# Fitting a minibinder to the surface of GlvR

An arginine sits in a loop of the HTH-type transcriptional regulator GlvR, next to a tyrosine and a short way from a patch of greasy helical side chains. This is the site addressed by a 94-residue minibinder.

Target sequence: MAFFGFKDLSSLSNIDMTIYRYVTQNSDKVVYMRVRDIAQNAHVSSSSVMRFIHKIGFNSFPEFKAYLKNDTLQHKPKNTKFTYINESNFPKDIETRLMIVANTVFQSDNITTVGMGDSAFLAEYAARRIASLGFNTTAVTDPFYPLHAKLENTTNNIIFCFSVSGETTELIELINEFVNDEDVKIVCITSNENSSIAKMSRYVLNYYEKTRRLNNYYDMSSQVPVMYIIESLDRILENMIKK

Starting binder: GKVTVILQAHKARKRKGKKKRDVEAEVLVVDEDLDFASVEAEDADVIEETDDYVKYRVKVEFDGQEIEVEGEVEKEEVENNPQVIYKGTVELDD

Computed backbone of the complex, before any changes:
Amino acid sequence: MAFFGFKDLSSLSNIDMTIYRYVTQNSDKVVYMRVRDIAQNAHVSSSSVMRFIHKIGFNSFPEFKAYLKNDTLQHKPKNTKFTYINESNFPKDIETRLMIVANTVFQSDNITTVGMGDSAFLAEYAARRIASLGFNTTAVTDPFYPLHAKLENTTNNIIFCFSVSGETTELIELINEFVNDEDVKIVCITSNENSSIAKMSRYVLNYYEKTRRLNNYYDMSSQVPVMYIIESLDRILENMIKK
Amino acid sequence: GKVTVILQAHKARKRKGKKKRDVEAEVLVVDEDLDFASVEAEDADVIEETDDYVKYRVKVEFDGQEIEVEGEVEKEEVENNPQVIYKGTVELDD
Repeated sequence: MAFFGFKDLSSLSNIDMTIYRYVTQNSDKVVYMRVRDIAQNAHVSSSSVMRFIHKIGFNSFPEFKAYLKNDTLQHKPKNTKFTYINESNFPKDIETRLMIVANTVFQSDNITTVGMGDSAFLAEYAARRIASLGFNTTAVTDPFYPLHAKLENTTNNIIFCFSVSGETTELIELINEFVNDEDVKIVCITSNENSSIAKMSRYVLNYYEKTRRLNNYYDMSSQVPVMYIIESLDRILENMIKK
Repeated sequence: GKVTVILQAHKARKRKGKKKRDVEAEVLVVDEDLDFASVEAEDADVIEETDDYVKYRVKVEFDGQEIEVEGEVEKEEVENNPQVIYKGTVELDD
């Protein structure tokens, strides 16, 4: 049985999974059921069914049934491959935000990129590309690195913080002492513009991407938008240099 | 020629000397060739402040000309967003 195009099973509770299995195994019957009929057959409450329906992206039960009816009778599940990047992955003002950050980079003396886990590789990638343009740039991926001592007696510093969630504890601890430092400007690259790290930052280069976790342990969220942000910034900087 | 004018605002951060403001702002001017000019707004650039907003008038020198940028920043927006951006366009004399 196809998944109705829903890919993120790790976000579903045990009750959600019970409802999901019943609906997928009985889709030909479910299109004609009321919420209470699904609840009764799956041995859950009507409230649980409605929460599940909202969780998987529908605003109402009639909307869910309309989708289910079209999907089972008229359409195959949508192909979800290879549609990873477009304008909807970014705020409408992302180009303006990139120009602001590019101007800040041009005025800086020292650039540090920081990131943990998978984001450590993005921090390293960004640092190498920006350094190739002639900027004094270093990646720091060790949460115990003495960053305060390194930046002591320096001015015009930028710290680029890479965190998908914007809640990476080790990164928060590393940058916290610079939040009120006049000699340091923090730039956040994150999928959560309302996160702790975003609120600690002066500039936010955010993107929109679905959170994916494998078994609640591993963050498998796409970072293709992060690569786009890095390379877009590099292109602006390159054009500024070549003048 | 045409230039892009950007006013950006942030919730004020704690500073040395312990002066507190509600809002910090910067003005950036950029042309199509990516020539930039920027200035941080100072207390003197505030032309009106209420409980709800701060109104700025900031002068920025660009390409030998002085550009005067006016903008109004709502304090609630700055409280709810780490960075608030306003964008406009100005025609400069050749």

The arginine is the target's R202, and the tyrosine is Y203. All structures and outcomes here are computed predictions, and none comes from an experiment. Each round makes one substitution in the template, the best design so far, and is judged against it.

## The edge beside the target's K243

What happens when the binder's strand 3 gives up a charge through D35→N? The variant is predicted to bind more tightly and becomes the template. D35 forms a salt bridge with the target's K243, whereas the neutral asparagine simply rests against that lysine. An exposed salt bridge to a flexible chain end may be worth little, and an amide costs less to draw out of water than a carboxylate.

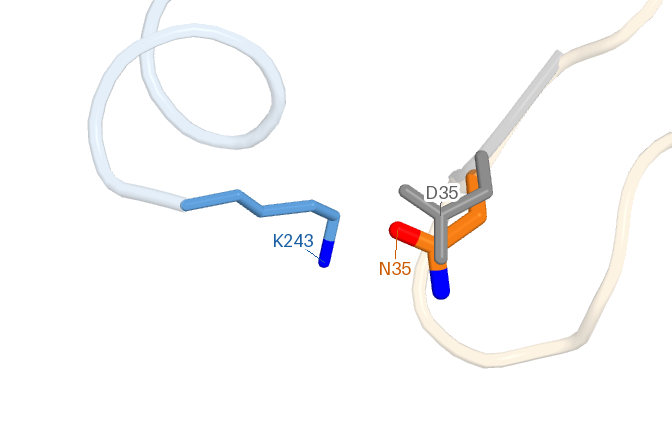
The binder's D35→N beside the target's K243, with the old side chain in gray, the new one in orange and target residues in blue. The close-ups each come from a single predicted structure, whose polar contacts are dashed; the discussion ignores those that don't recur across predictions.

What does D33→W do in the neighbouring binder loop? Predicted binding is far weaker. D33 hydrogen-bonds to the target's K243 through its backbone, while the tryptophan variant cannot be placed reliably on the target at all. There are thus no new contacts to interpret, though a bulky ring may disturb a turn that suits aspartate.

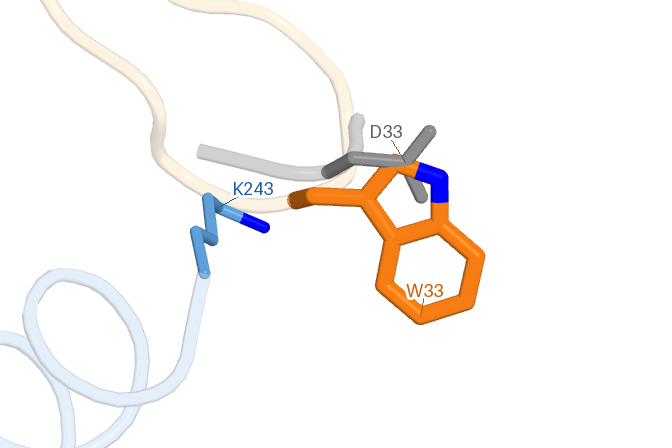
D33→W near the target's K243, with the variant laid onto the earlier design's pose.

## The face toward the target's I100, R202 and Y203

How does the binder respond to Q8→W in strand 1? It is predicted to bind more weakly. Q8 lies against the target's I100, and tryptophan reaches Y203 as well. Around it, the binder's H10 loses its hydrogen bond to the R202 backbone and E24 its salt bridge to R202, while E40 pairs with that arginine and R13 bonds to the backbone of the target's K199 and S201. With losses and gains mixed, the cause is uncertain, but the ring may crowd this spot.

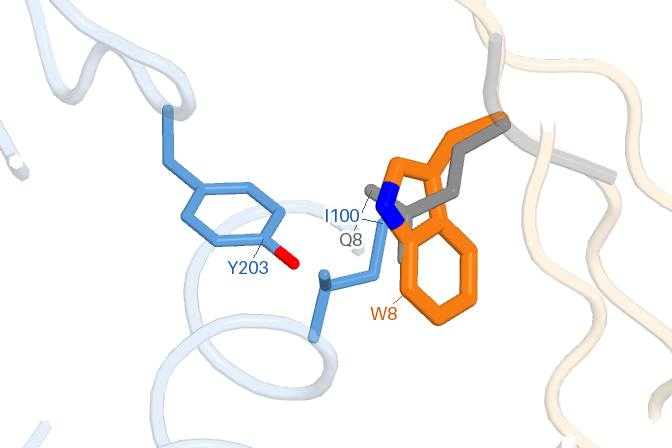
Q8→W with the target's I100 and Y203.

What follows from R15→G in a binder loop? Predicted binding is about the same, so the template keeps R15. The arginine leans on the target's E182, while glycine only brushes N180. This loop contact appears to contribute little.

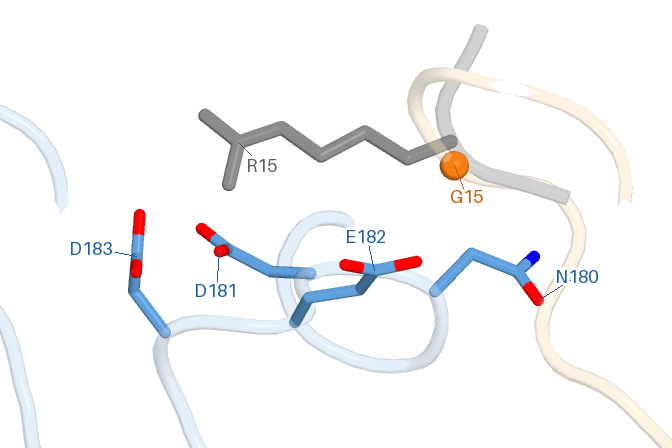
R15→G with the target's N180, D181, E182 and D183.

What is the effect of reversing a charge in strand 2 with E24→R? The design is predicted to bind more weakly. E24 forms a salt bridge with the target's R202, and the substitution puts a positive charge beside that arginine instead. Repulsion is the likely cost, although the binder's Q83 also loses its hydrogen bond to the target's R97.

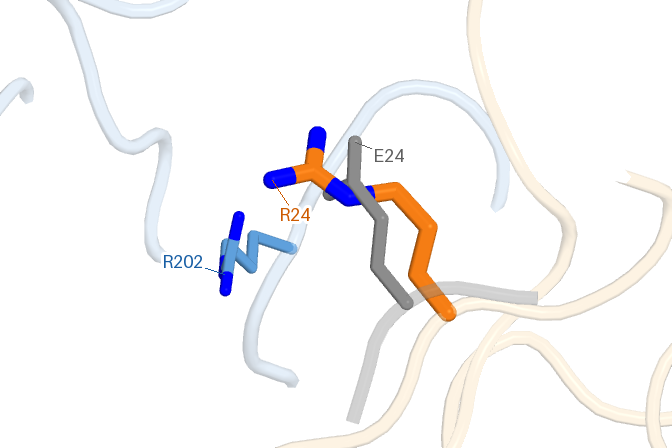
E24→R with the target's R202.

Back in strand 1, how does Q8→N fare? It is predicted to bind more tightly, and N8 joins N35 in the template. The shorter amide still touches the target's I100. The binder's H10 now hydrogen-bonds to the side chain of R202 instead of its backbone, and E26 settles against Y203, while P82 leaves the target's A198.

A compact residue here may give its neighbours room to fit, which would also account for the tryptophan result. E24's salt bridge and H10's backbone bond disappear in both variants, so those losses alone cannot explain the opposite outcomes.

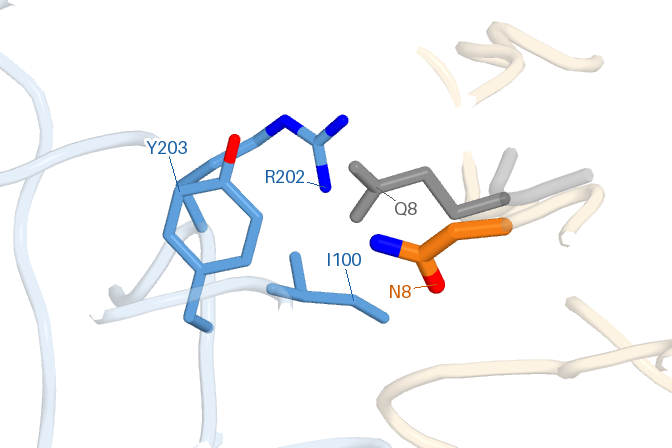
Q8→N with the target's I100, R202 and Y203.

What comes of shortening an acid in strand 2 by E26→D? Weaker binding is predicted. In this template, E26 forms a salt bridge with the target's R202 and both hydrogen-bonds to Y203 and lies against it. Aspartate keeps the salt bridge but loses the tyrosine, and the binder's P82 returning to A198 does not compensate. Charge alone seems insufficient without glutamate's reach.

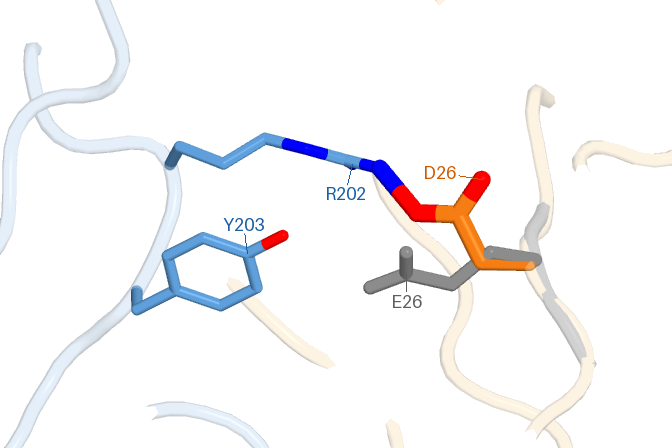
E26→D with the target's R202 and Y203, the old binder laid onto the new pose.

Where does L7→F, in strand 1, leave the design? Its predicted binding is essentially unchanged, and L7 stays. Neither side chain makes lasting contact with the target. Side chains alternate between the faces of a strand, so position 7 probably points away while its neighbours I6 and N8 meet the target's I100.

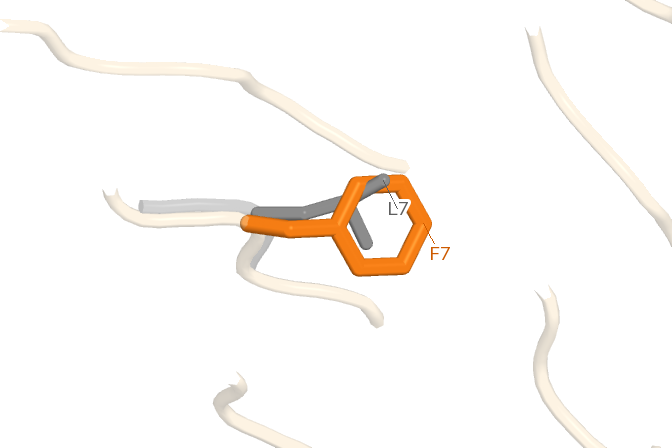
L7→F, with no target residue close enough to be drawn.

What about E26→M, a long, neutral side chain in strand 2? This variant is predicted to bind more weakly. Methionine gives up glutamate's contacts with the target's R202 and Y203 and only grazes N103. The binder's H10 shifts back to the R202 backbone and touches Y203, E24 regains its salt bridge, and K14 loses its backbone bond to the target's N180. Together with the aspartate result, this suggests that position 26 needs both length and a carboxylate.

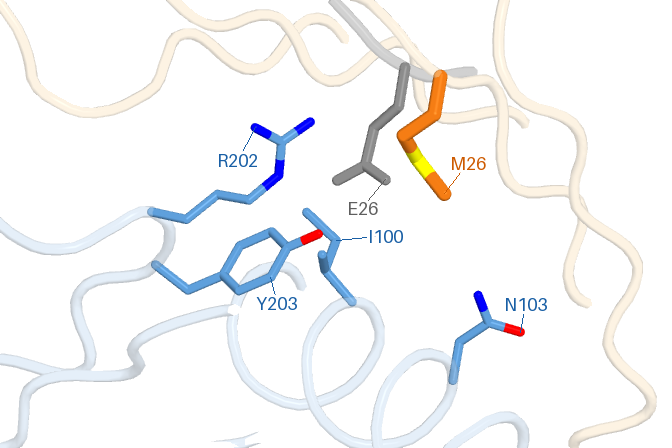
E26→M with the target's I100, N103, R202 and Y203.

## Strand 3 against the target's helices

What does an aromatic ring do in strand 3, through L34→F? The prediction shows no real change in binding, so leucine is retained. L34 rests on the target's M240 and hydrogen-bonds to K243 through its backbone. Phenylalanine spreads across I236, N239 and M240 without that bond, and the binder's R15 loses a salt bridge to the target's E182. The wider coverage may merely offset the losses.

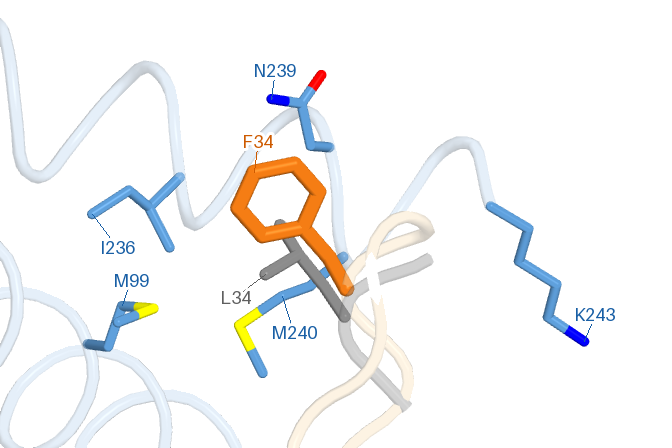
L34→F with the target's M99, I236, N239, M240 and K243.

And what of F36→T, farther along the strand? Predicted binding holds about level, and the template keeps F36. The ring covers the target's M99, N103 and M240. Threonine instead hydrogen-bonds to N103, while the binder's L28 picks up contact with M99. The new bond and the neighbour's help plausibly make up for the missing ring.

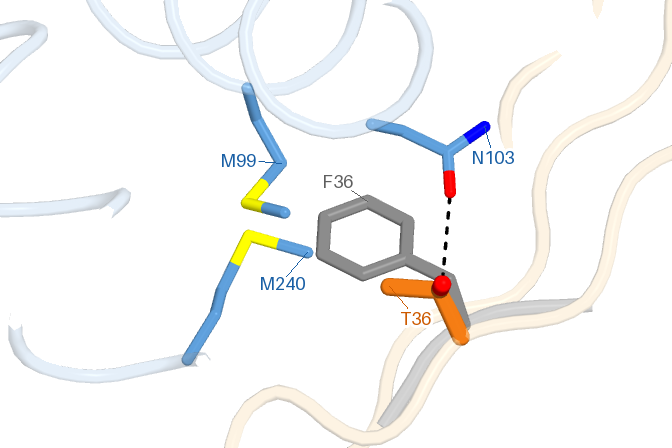
F36→T with the target's M99, N103 and M240.

## The binder loops facing the target's N180 and V204

How is K14→P received in a binder loop? It makes little difference to predicted binding and is not carried forward. K14 hydrogen-bonds to the target's N180 through its backbone, whereas proline, which has no backbone NH, makes only a glancing contact. As with position 15, this loop seems to bear little of the load.

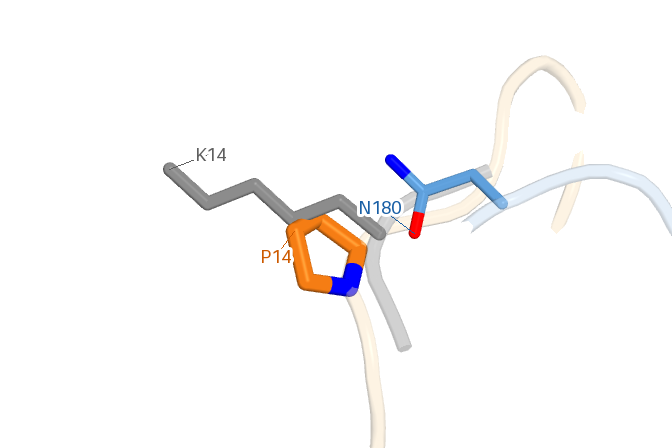
K14→P with the target's N180.

What happens in another binder loop with P82→V? Tighter binding is predicted, and V82 enters the template. Proline touches only the target's V204 at this stage, while valine also reaches A198 and K199. The binder's Q83 recovers its hydrogen bond to the target's R97. The branched side chain probably fills this patch better, and removing proline's constraint may help the loop position Q83.

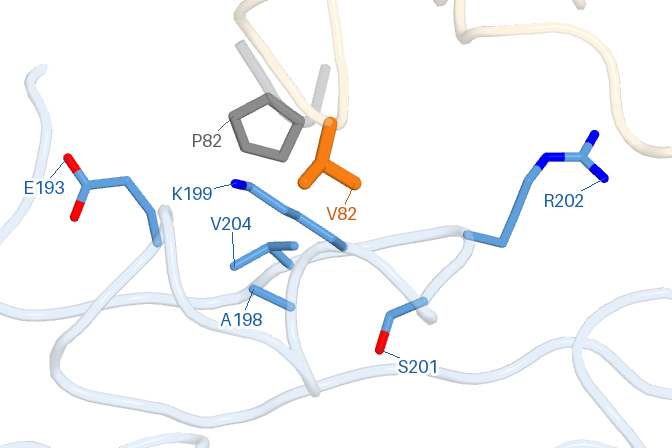
P82→V with the target's E193, A198, K199, S201, R202 and V204.

## The strands over the target's M99 and R202

How does F36→L play out in strand 3? The binder is predicted to bind more weakly. Leucine keeps phenylalanine's contacts with the target's M99 and N103 but misses M240. The binder's L34 shifts from I236 toward M99, V82 leaves K199, and Q83 loses its bond to R97. Gains between the binder's D33 and the target's K243, and between E40 and the target's K185, do not make up the difference.

Size alone is no explanation, since the smaller threonine is tolerated, albeit in an earlier template. Leucine may suffer from offering neither the ring's reach nor threonine's hydrogen bond.

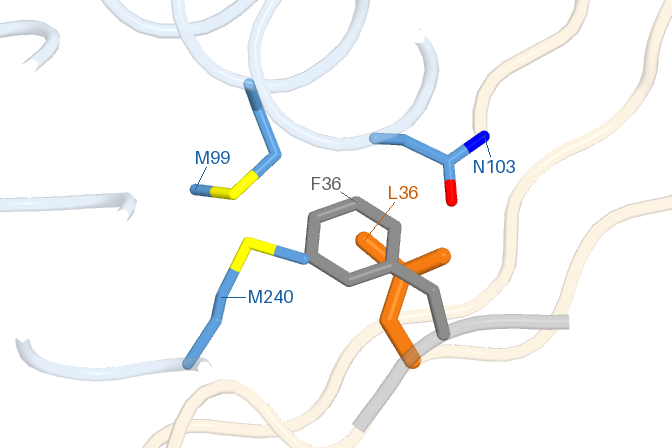
F36→L with the target's M99, N103 and M240.

What results from H10→V in strand 1? The variant is predicted to bind far more weakly. H10 hydrogen-bonds to the target's R202 and lies against it, but valine scarcely reaches R202 or Y203. The binder also loses E40's salt bridge to R202, S38's hydrogen bond to N103 and V82's contact with K199. Losses this widespread suggest that histidine helps seat the whole sheet.

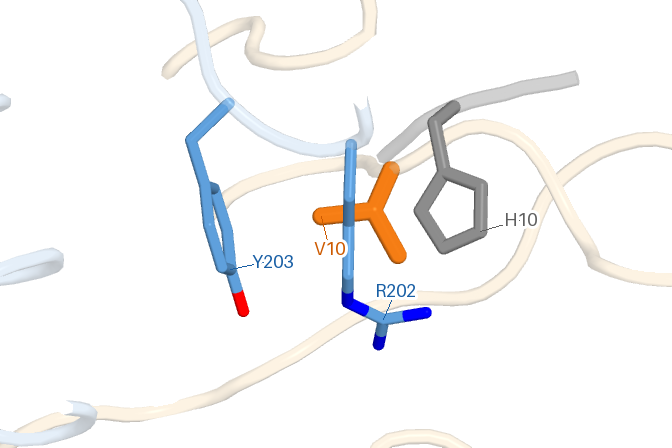
H10→V with the target's R202 and Y203.

## What the GlvR surface asks of a binder

The best design carries D35→N, Q8→N and P82→V. It is predicted to bind far more tightly than the start, with a confidently modelled interface.

Final binder: GKVTVILNAHKARKRKGKKKRDVEAEVLVVDEDLNFASVEAEDADVIEETDDYVKYRVKVEFDGQEIEVEGEVEKEEVENNVQVIYKGTVELDD

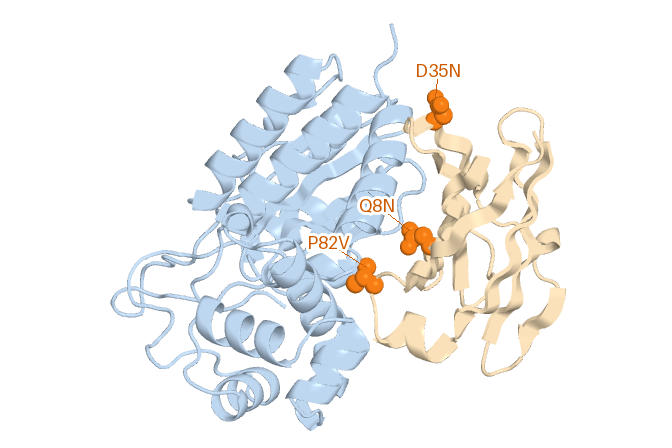
The final complex, with the target in pale blue, the binder in pale orange and side chains that differ from the start as orange spheres.

Around the target's R202 and Y203, the predictions favor a polar ring at binder position 10 and a full-length glutamate at 26, with the binder's E40 pairing with the arginine. They favor a compact amide at 8 against the target's I100, a neutral amide at 35, and a branched hydrophobic residue at 82 over the target's A198, K199 and V204.

On the target's helices, binder position 34 accepts leucine or phenylalanine, and 36 accepts phenylalanine or a hydrogen-bonding threonine. The binder's I6, L28 and I85 also cover the target's I100, and S38 and Q83 add hydrogen bonds, though none of these is varied. Binder positions 7, 14 and 15 tolerate the substitutions tried.

The predictions argue against a positive charge at binder position 24, a shortened acid or methionine at 26, tryptophan at 8 and leucine at 36. They argue most strongly against tryptophan at 33 and against trading H10 for valine.